Substitutions in a nanobody modelled against DinB

The target was the putative damage-inducible protein DinB from Bacillales. The site lay across several of its helices and the neighboring loops, and the binder was a nanobody (VHH) of 126 residues. All structures were computed, and every statement about binding rests on a calculated assessment of the interface rather than on measurement.

Target sequence: MKLSRQDILMHSLEFAFQQEGWNPPLMKALEGLEEGQADWRPEIGASNTIREIATHLLFYKEKLLQSLRGLESPEPTSNDATFAEGGEPIWEQAVARLIQVHQDIQGCLKELQDEELDRPMPHFPIGGQVLTLAMHDSYHTGQIVLLRKLQGSWPSNREFG

Starting nanobody sequence: QVQLVESGGGLVQPGGSLRLSCAASGSDFSEVLMGWYRQAPGKQRELVAHIADDGVTFYADSVKGRFTISRDNAKNTVYLQMNSLKPEDTAVYYCNEKRADEDEEYGPPGAYKSSWGQGTQVTVSS

Predicted structure:
């Protein structure tokens, strides 16, 4: 069986977001969180809350989705502003929106022809932007897991399987 | 400050041709992604074509084979040659420049800024 570039990108999106692998996916890191836990902030340091991280992730997922559709989205005031602005006020709706946008990205990717992955974008072709989004999910998932450990909401043992 | 000025729009019959131009000023034209977008009444602004600084192009399916994007870096100008025009090509056409956000060293996907021109009207009608 040959792995296409789309297969590799789809695999990356799956293991970053929903599929258990060597590291927990984003959805596992968010599983079981209540609003107060999502809004918890460490007393020391300049750490973001889990909600702020989720808002940031959603912003860039939506921006990529619009780019995949050949559309434009509003520009952020700054990268820091993406942690504070535009999120869903209700935590359960914020999680539901993350799931929906990620699924929509996967749907767009399935419909692209291979050569469309080479569409130019400022840093990388759009296929590279998809890969970077998956890496971005995993990076912030690590931060979310650490925040859950610090607040005592991460399981001491996890089921694999 | 980047300024983009479009020209070349007008009224043309179905099957006709137009050539749009976009002159850029205040920009390092190298290392930027240039493009054309269009917006018909009541619709979202949509991508028509992109051209990278290395000359790699992309076209929306609706214009493939009929439109050609090109750039002249010496003149800081990007062009859109539009052939075999159809009534559904009627729209305001906007020049776009995308560049790395210099206030952010590297960022997640979409860490770039856009500049837009004022638009030029293209009307395809008998």
């Amino acid at each position: 069986m040959k792995l296409s570039r789309q297969d590799i990108l789809m695999h990356s999106l799956e293991f970053a977001f929903q599929q258990e692998g060597w590291n927990p996916p984003l959805m596992k890191a968010l599983e079981g969180l209540e609003e107060g836990q999502a809004d918890w902030r460490p007393e020391i340091g300049a750490s973001n809350t889990i909600r702020e991280i989720a808002t940031h992730l959603l912003f860039y997922k939506e921006k990529l989705l619009q780019s995949l559709r050949g559309l434009e989205s509003p520009e952020p005031t700054s990268n820091d502003a993406t942690f504070a602005e535009g999120g869903e006020p209700i935590w359960e709706q914020a999680v539901a929106r993350l799931i929906q946008v990620h699924q929509d990205i996967q749907g767009c990717l399935k419909e692209l022809q291979d050569e469309e992955l080479d569409r130019p974008m400022p840093h990388f072709p759009i296929g590279g932007q998809v890969l970077t989004l998956a890496m971005h999910d995993s990076y912030h998932t690590g931060q979310i897991v650490l925040l859950r450990k610090l607040q005592g909401s991460w399981p001491s043992n996890r089921e694999f399987g | 400050q980047v300024q983009l000025v479009e020209s070349g729009g007008g009224l043309v019959q179905p099957g006709g041709s137009l050539r749009l131009s976009c002159a850029a000023s205040g920009s390092d034209f190298s290392e930027v992604l240039m493009g054309w977008y269009r917006q018909a009444p009541g619709k979202q602004r949509e991508l028509v074509a992109h051209i990278a600084d290395d000359g790699v192009t992309f076209y929306a399916d609706s214009v493939k084979g009929r439109f050609t994007i090109s750039r002249d870096n010496a003149k800081n100008t990007v062009y859109l040659q539009m052939n075999s025009l159809k009534p559904e090509d009627t729209a305001v056409y906007y020049c776009n420049e995308k560049r790395a956000d210099e206030d952010e060293e590297y960022g997640p996907p979409g860490a770039y800024k856009s500049s837009w021109g004022q638009g030029t009207q293209v009307t395809v009608s008998s």

Residues were numbered sequentially along each chain, not by an antibody numbering scheme. The site included the target's helical residues Y60, K63, Q66, E116 and Q129, a loop running from G70 to S78, and a proline-rich loop from R119 to F124. Each round altered the nanobody and was compared with the best design so far.

In round 1, L33V in CDR1 and E104H in CDR3 were together predicted to be neutral. L33 had rested against target P120 and M121, and the smaller valine retained both while also touching P122. H104 stayed beside target N79 but lacked the glutamate's hydrogen bond to its backbone. The small gains and losses may have balanced, and the starting design was retained.

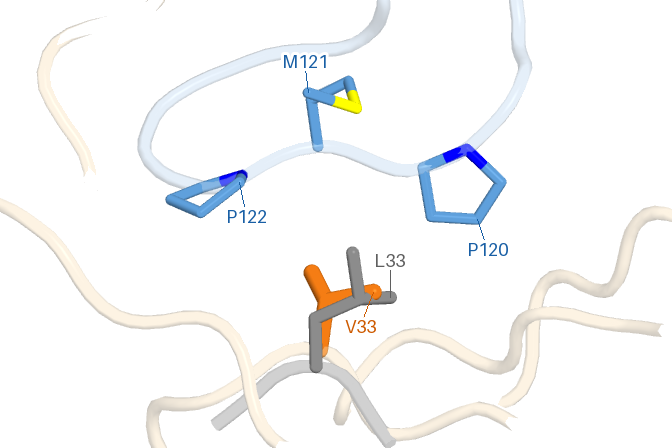
L33V is shown with the old side chain in gray, the new one in orange, and target residues P120, M121 and P122 in blue. Throughout, dashed lines are the polar contacts of just the one model drawn; the description keeps to bonds found in a majority of the models.

Round 2 introduced Y112W in CDR3, which was predicted to boost binding. Like the tyrosine, the tryptophan lay against target K63, M121 and P122, and its larger ring probably covered this mostly nonpolar surface more fully. Target E72 also changed partners, losing its bonds to binder Y37 and K98 and forming a salt bridge with framework R45. Y112W was carried forward.

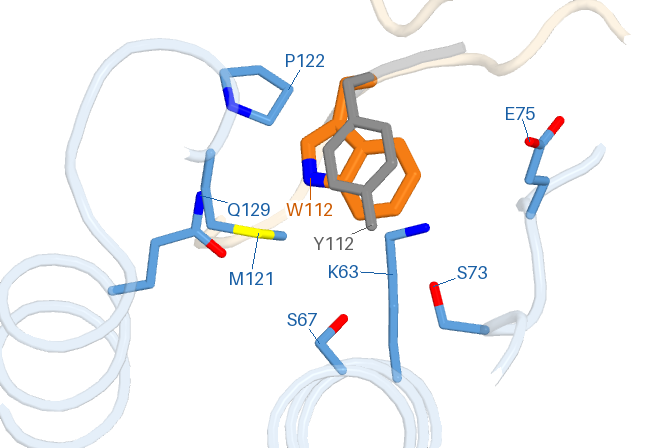
Y112W is shown among target residues including K63, S73, M121 and P122.

The CDR3 substitutions P109Y and S114N, made in round 3, were computed to be unfavorable. Y109 kept the proline's contacts with target T132 and L133 and added Y60. However, S114 had hydrogen bonded to target E75, whereas N114 only grazed E72. The binder shifted on the target, and the salt bridge from its R45 was lost. Either substitution could have been responsible, and neither was kept.

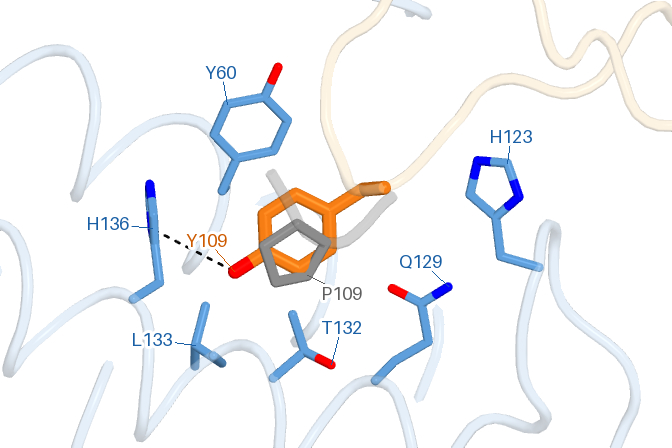
P109Y is shown near target Y60, T132, L133 and H136.

In round 4, E104L was predicted to leave binding essentially unchanged. The glutamate had touched target S78 and N79 and hydrogen bonded to the N79 backbone, while leucine kept only the contact with N79. That hydrogen bond therefore seemed to contribute little. E104 was retained.

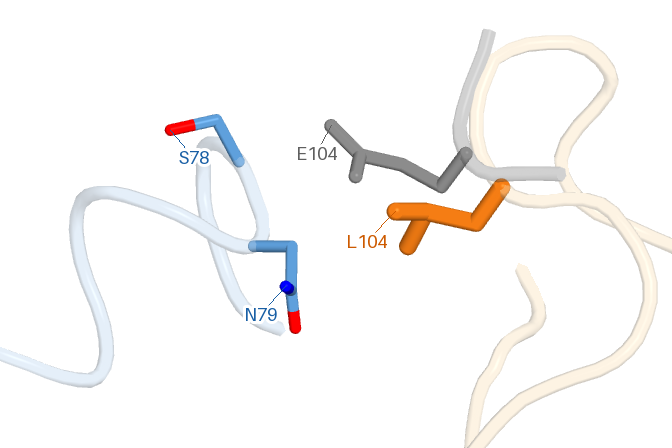
E104L is shown beside target S78 and N79.

Round 5 combined A52D and T57V in CDR2, and the calculation neither favored nor disfavored the pair. Position 52 remained against target P120, and position 57 remained at the fringe of that same residue. The added charge was apparently tolerated, perhaps because it could face solvent. The substitutions were not adopted.

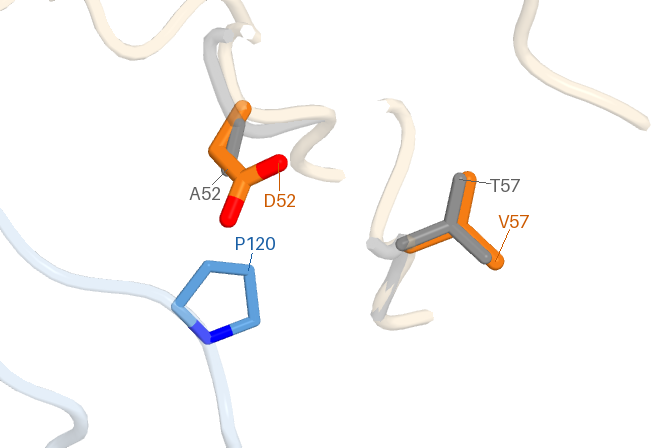
A52D and T57V are shown with target P120.

F58L, the CDR2 substitution of round 6, was predicted to diminish binding sharply. The phenylalanine had lain across target E116, R119 and P120, and with leucine the binder could not be placed reliably. Both side chains are hydrophobic, so the result suggested a need for the size or flat face of an aromatic ring, which suits both arginine and proline. F58 stayed.

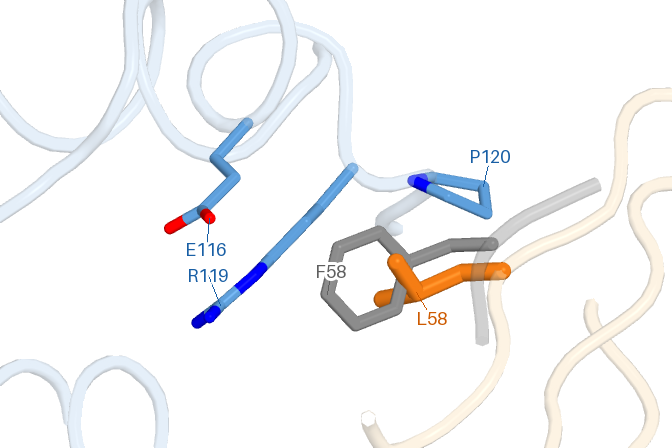
F58L is shown with target E116, R119 and P120.

In round 7, E104D was predicted to be neutral. The shorter acid still touched target N79 but no longer reached S78 or bonded to the N79 backbone. Histidine, leucine and aspartate had now all been tolerated here, which pointed to a peripheral position with little preference. The best design so far was unchanged.

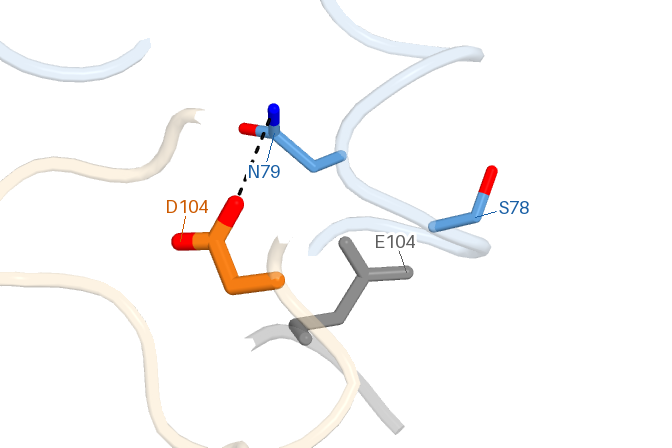
E104D is shown beside target S78 and N79.

Round 8 paired F58Y with the CDR3 substitution K98F and was strongly favored by the calculation. Y58 preserved the ring's contacts with target E116, R119 and P120, adding a hydroxyl in a charged neighborhood. F98 touched target P122 as the lysine had, but an aromatic ring plausibly suited proline better than a charged side chain that had already lost its salt bridge. Elsewhere, binder Q44 gained a hydrogen bond to target Q66, the backbone of binder W112 bonded to target K63, and binder P109 met target H123. The benefit could not be divided between the substitutions, and both were carried forward.

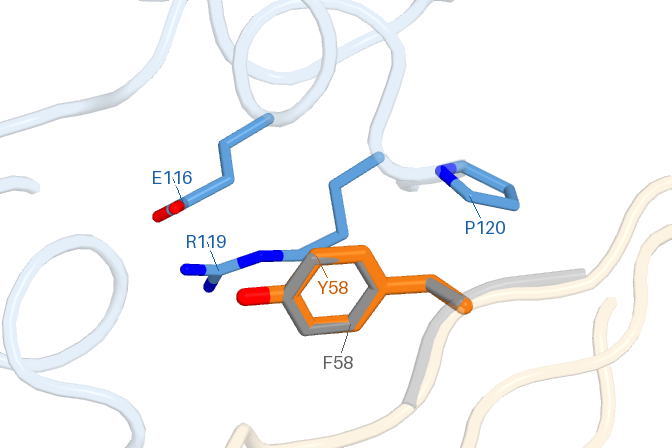
F58Y is shown against target E116, R119 and P120.

In round 9, D101S and S114Y in CDR3 were predicted to be beneficial. Position 101 made no persistent target contact before or after. Y114 kept the serine's backbone hydrogen bond to target E75, laid its ring against E72 and E75, and added a hydrogen bond to the backbone of S73. Binder Y58 lost touch with target P120, as did binder P108 with target Y60. The new contacts made Y114 the likelier contributor, although removing a negative charge at 101 could also have mattered. Both substitutions were kept.

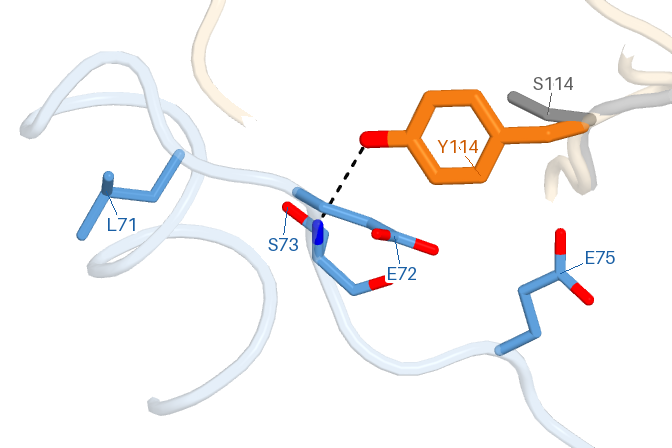
S114Y is shown along target L71, E72, S73 and E75.

L33K and A52I, tested in round 10, were computed to be highly unfavorable, and no reliable binding arrangement emerged. L33 had covered target P120, M121 and P122, with A52 adjoining P120. Lysine may have brought an unpaired charge onto this nonpolar patch, or the branched isoleucine may have crowded it. The pair was discarded.

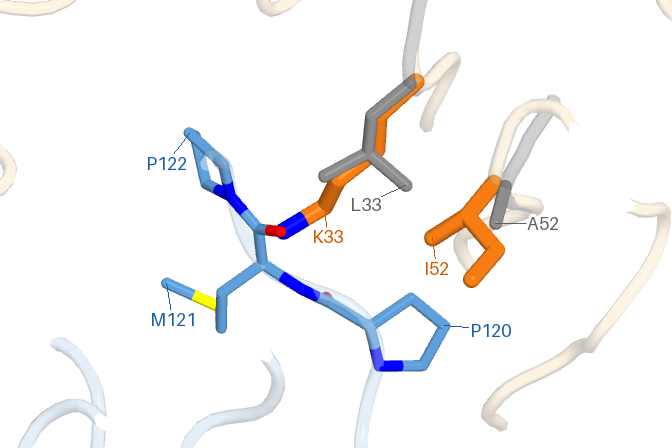
L33K and A52I are shown near target P120, M121 and P122, with the variant laid onto the earlier design's pose.

Round 11 made the single CDR3 substitution K113N, which was predicted to be strongly deleterious. The lysine had extended along target E75 and P76 and hydrogen bonded to the backbone of P76 and T77. The variant had no dependable placement on the target. Asparagine was probably too short to reach those backbone groups, and it lacked a positive charge to complement the acidic loop. K113 was retained.

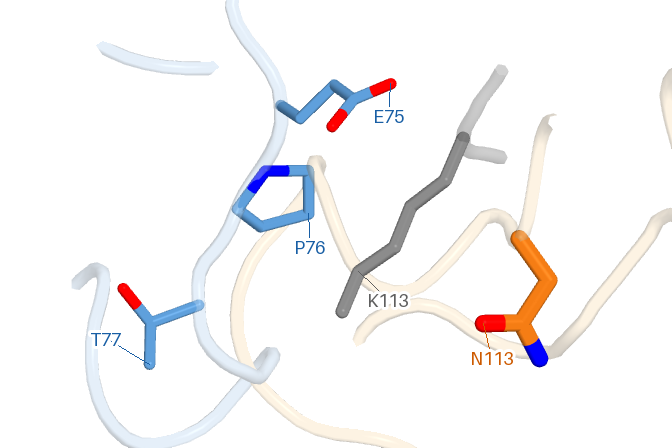
K113N is shown near target E75, P76 and T77, with the variant laid onto the earlier design's pose.

The calculation disfavored round 12, which combined H50L in CDR2 with W112I. L50 touched target R119 but could not reproduce the histidine's hydrogen bond to the P120 backbone. W112 had spanned target K63, S73, M121 and P122, whereas isoleucine reached only P122, and the backbone bond to K63 disappeared. Both losses were plausible causes, and neither substitution was adopted.

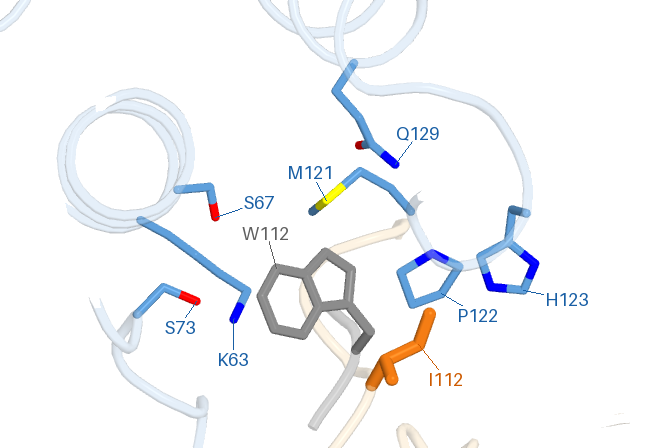
W112I is shown among target residues including K63, S73, M121 and P122.

In round 13, Y58N and Y114R were predicted to diminish binding greatly, leaving the complex without a trustworthy model. The pair removed the ring lying against target E116 and R119 as well as the one against E72 and E75. Arginine might have been expected to suit those last glutamates, but any such attraction did not rescue the variant. Given round 6, losing the ring at 58 could have been sufficient. Both tyrosines stayed.

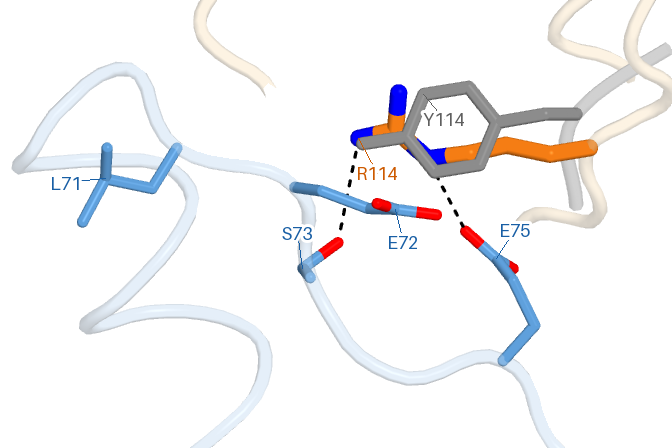
Y114R is shown with target L71, E72, S73 and E75.

G110D in CDR3, the substitution of round 14, was computed to be very unfavorable. The glycine had made only glancing contact with target Y60, K63 and Q129, yet the variant could not be positioned with confidence. Those light contacts did not explain the effect. There may have been no room for a side chain, or the loop may have required a backbone conformation accessible mainly to glycine. G110 was retained.

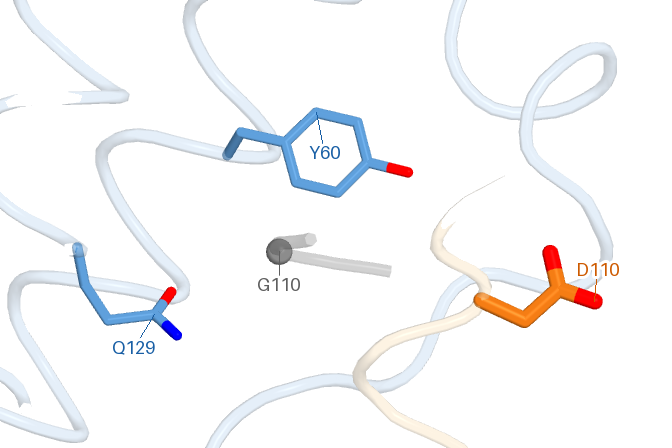
G110D is shown near target Y60 and Q129, with the variant laid onto the earlier design's pose.

Round 15 combined L33V with Y114W and was strongly disfavored by the calculation. V33 kept target P120 and M121 but lost P122. W114 preserved the contact and backbone bond with target E75, but lost the contact with E72 and the hydrogen bond to the S73 backbone. Because L33V had been tolerated in round 1, the tryptophan, bulkier and lacking a hydroxyl, was the likelier cause, though the surrounding design had since changed. Neither was kept.

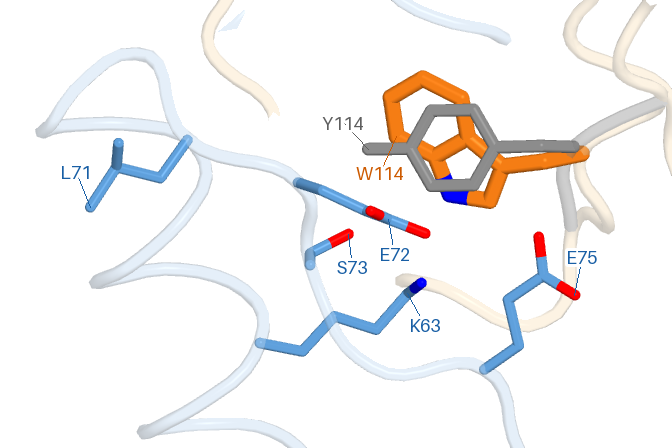
Y114W is shown with target K63, L71, E72, S73 and E75.

In round 16, P109Y and W112N were predicted to be markedly deleterious. Y109 touched target H123 and F124, as the proline had by this stage. N112 retained only target P122, giving up K63, S73 and M121, and the binder shifted. The result resembled round 12 in pointing to a need for a large ring at 112, but P109Y had also appeared in the shifted complex of round 3 and may have contributed. The pair was rejected.

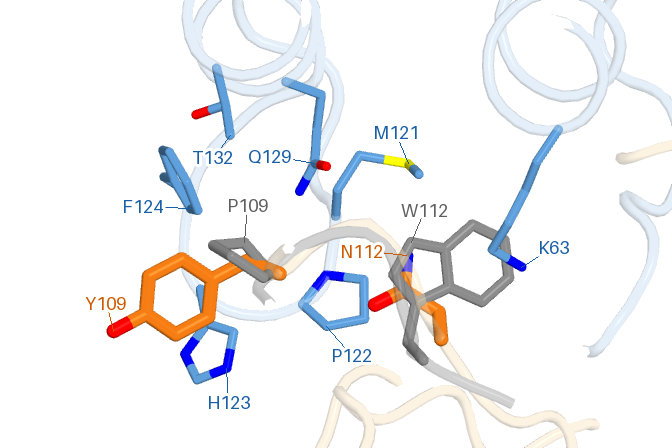
W112N and P109Y are shown among target residues including K63, M121, P122, H123 and F124.

Y58S and the CDR3 substitution P108I, made in round 17, were predicted to cause a large loss of binding, with no credible pose obtained. Serine removed the ring from target E116 and R119, while isoleucine replaced a proline that had touched target N79 and may have constrained the loop. Although the effects were not separated, every nonaromatic residue tried at 58 had now accompanied a severe predicted loss. Neither substitution was adopted.

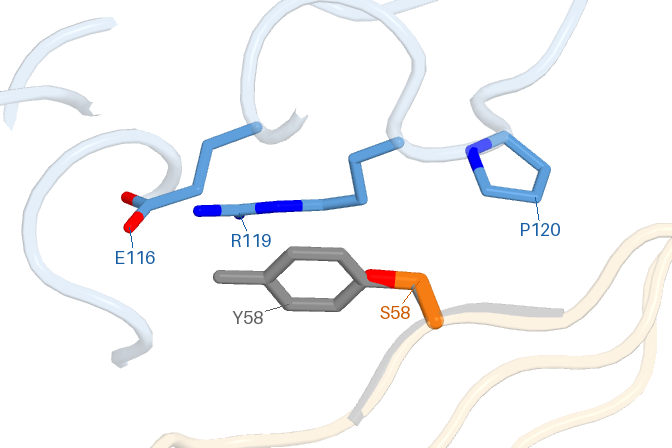
Y58S is shown near target E116, R119 and P120, with the variant laid onto the earlier design's pose.

The best design overall was that of round 9, carrying F58Y, K98F, D101S, Y112W and S114Y. It was computed to be far more favorable than the starting nanobody, and its interface was modelled with confidence.

Final nanobody sequence: QVQLVESGGGLVQPGGSLRLSCAASGSDFSEVLMGWYRQAPGKQRELVAHIADDGVTYYADSVKGRFTISRDNAKNTVYLQMNSLKPEDTAVYYCNEFRASEDEEYGPPGAWKYSWGQGTQVTVSS

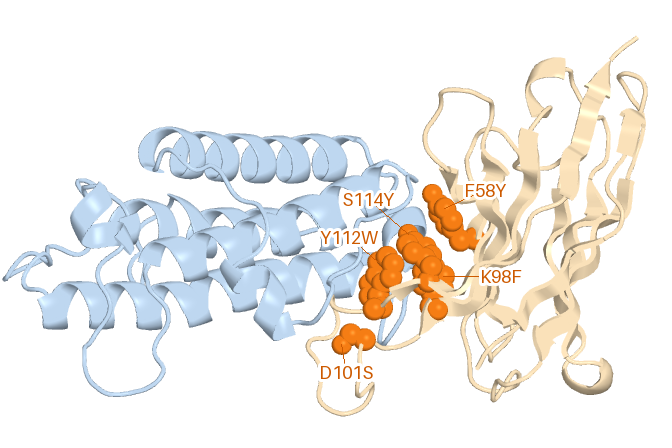
The final complex is shown with the target in pale blue, the binder in pale orange, and the side chains that differ from the start as orange spheres.

Taken together, the predictions favored a binder that covered the target's R119 to F124 loop with aromatic and nonpolar side chains. The preferred residues were an aromatic at 58 against target E116 and R119, and tryptophan at 112 between target K63, M121 and P122. Phenylalanine at 98, favored jointly with Y58, and leucine at 33 completed this surface. Along the target's E72 to T77 stretch, the predictions favored side chains able both to lie against the loop and to hydrogen bond to its backbone, namely lysine at 113 and tyrosine at 114. Binder H50 and framework Q44, R45 and L47 supplied further hydrogen bonds, although their individual contributions were not isolated.

The predictions argued against nonaromatic residues at 58, shortening K113 to asparagine, and replacing G110 with aspartate. With less certainty, because the evidence came from paired substitutions, they also argued against smaller residues at 112, tryptophan or arginine at 114, tyrosine at 109, and lysine at 33 combined with isoleucine at 52. Position 104 tolerated varied chemistry and offered no predicted gain.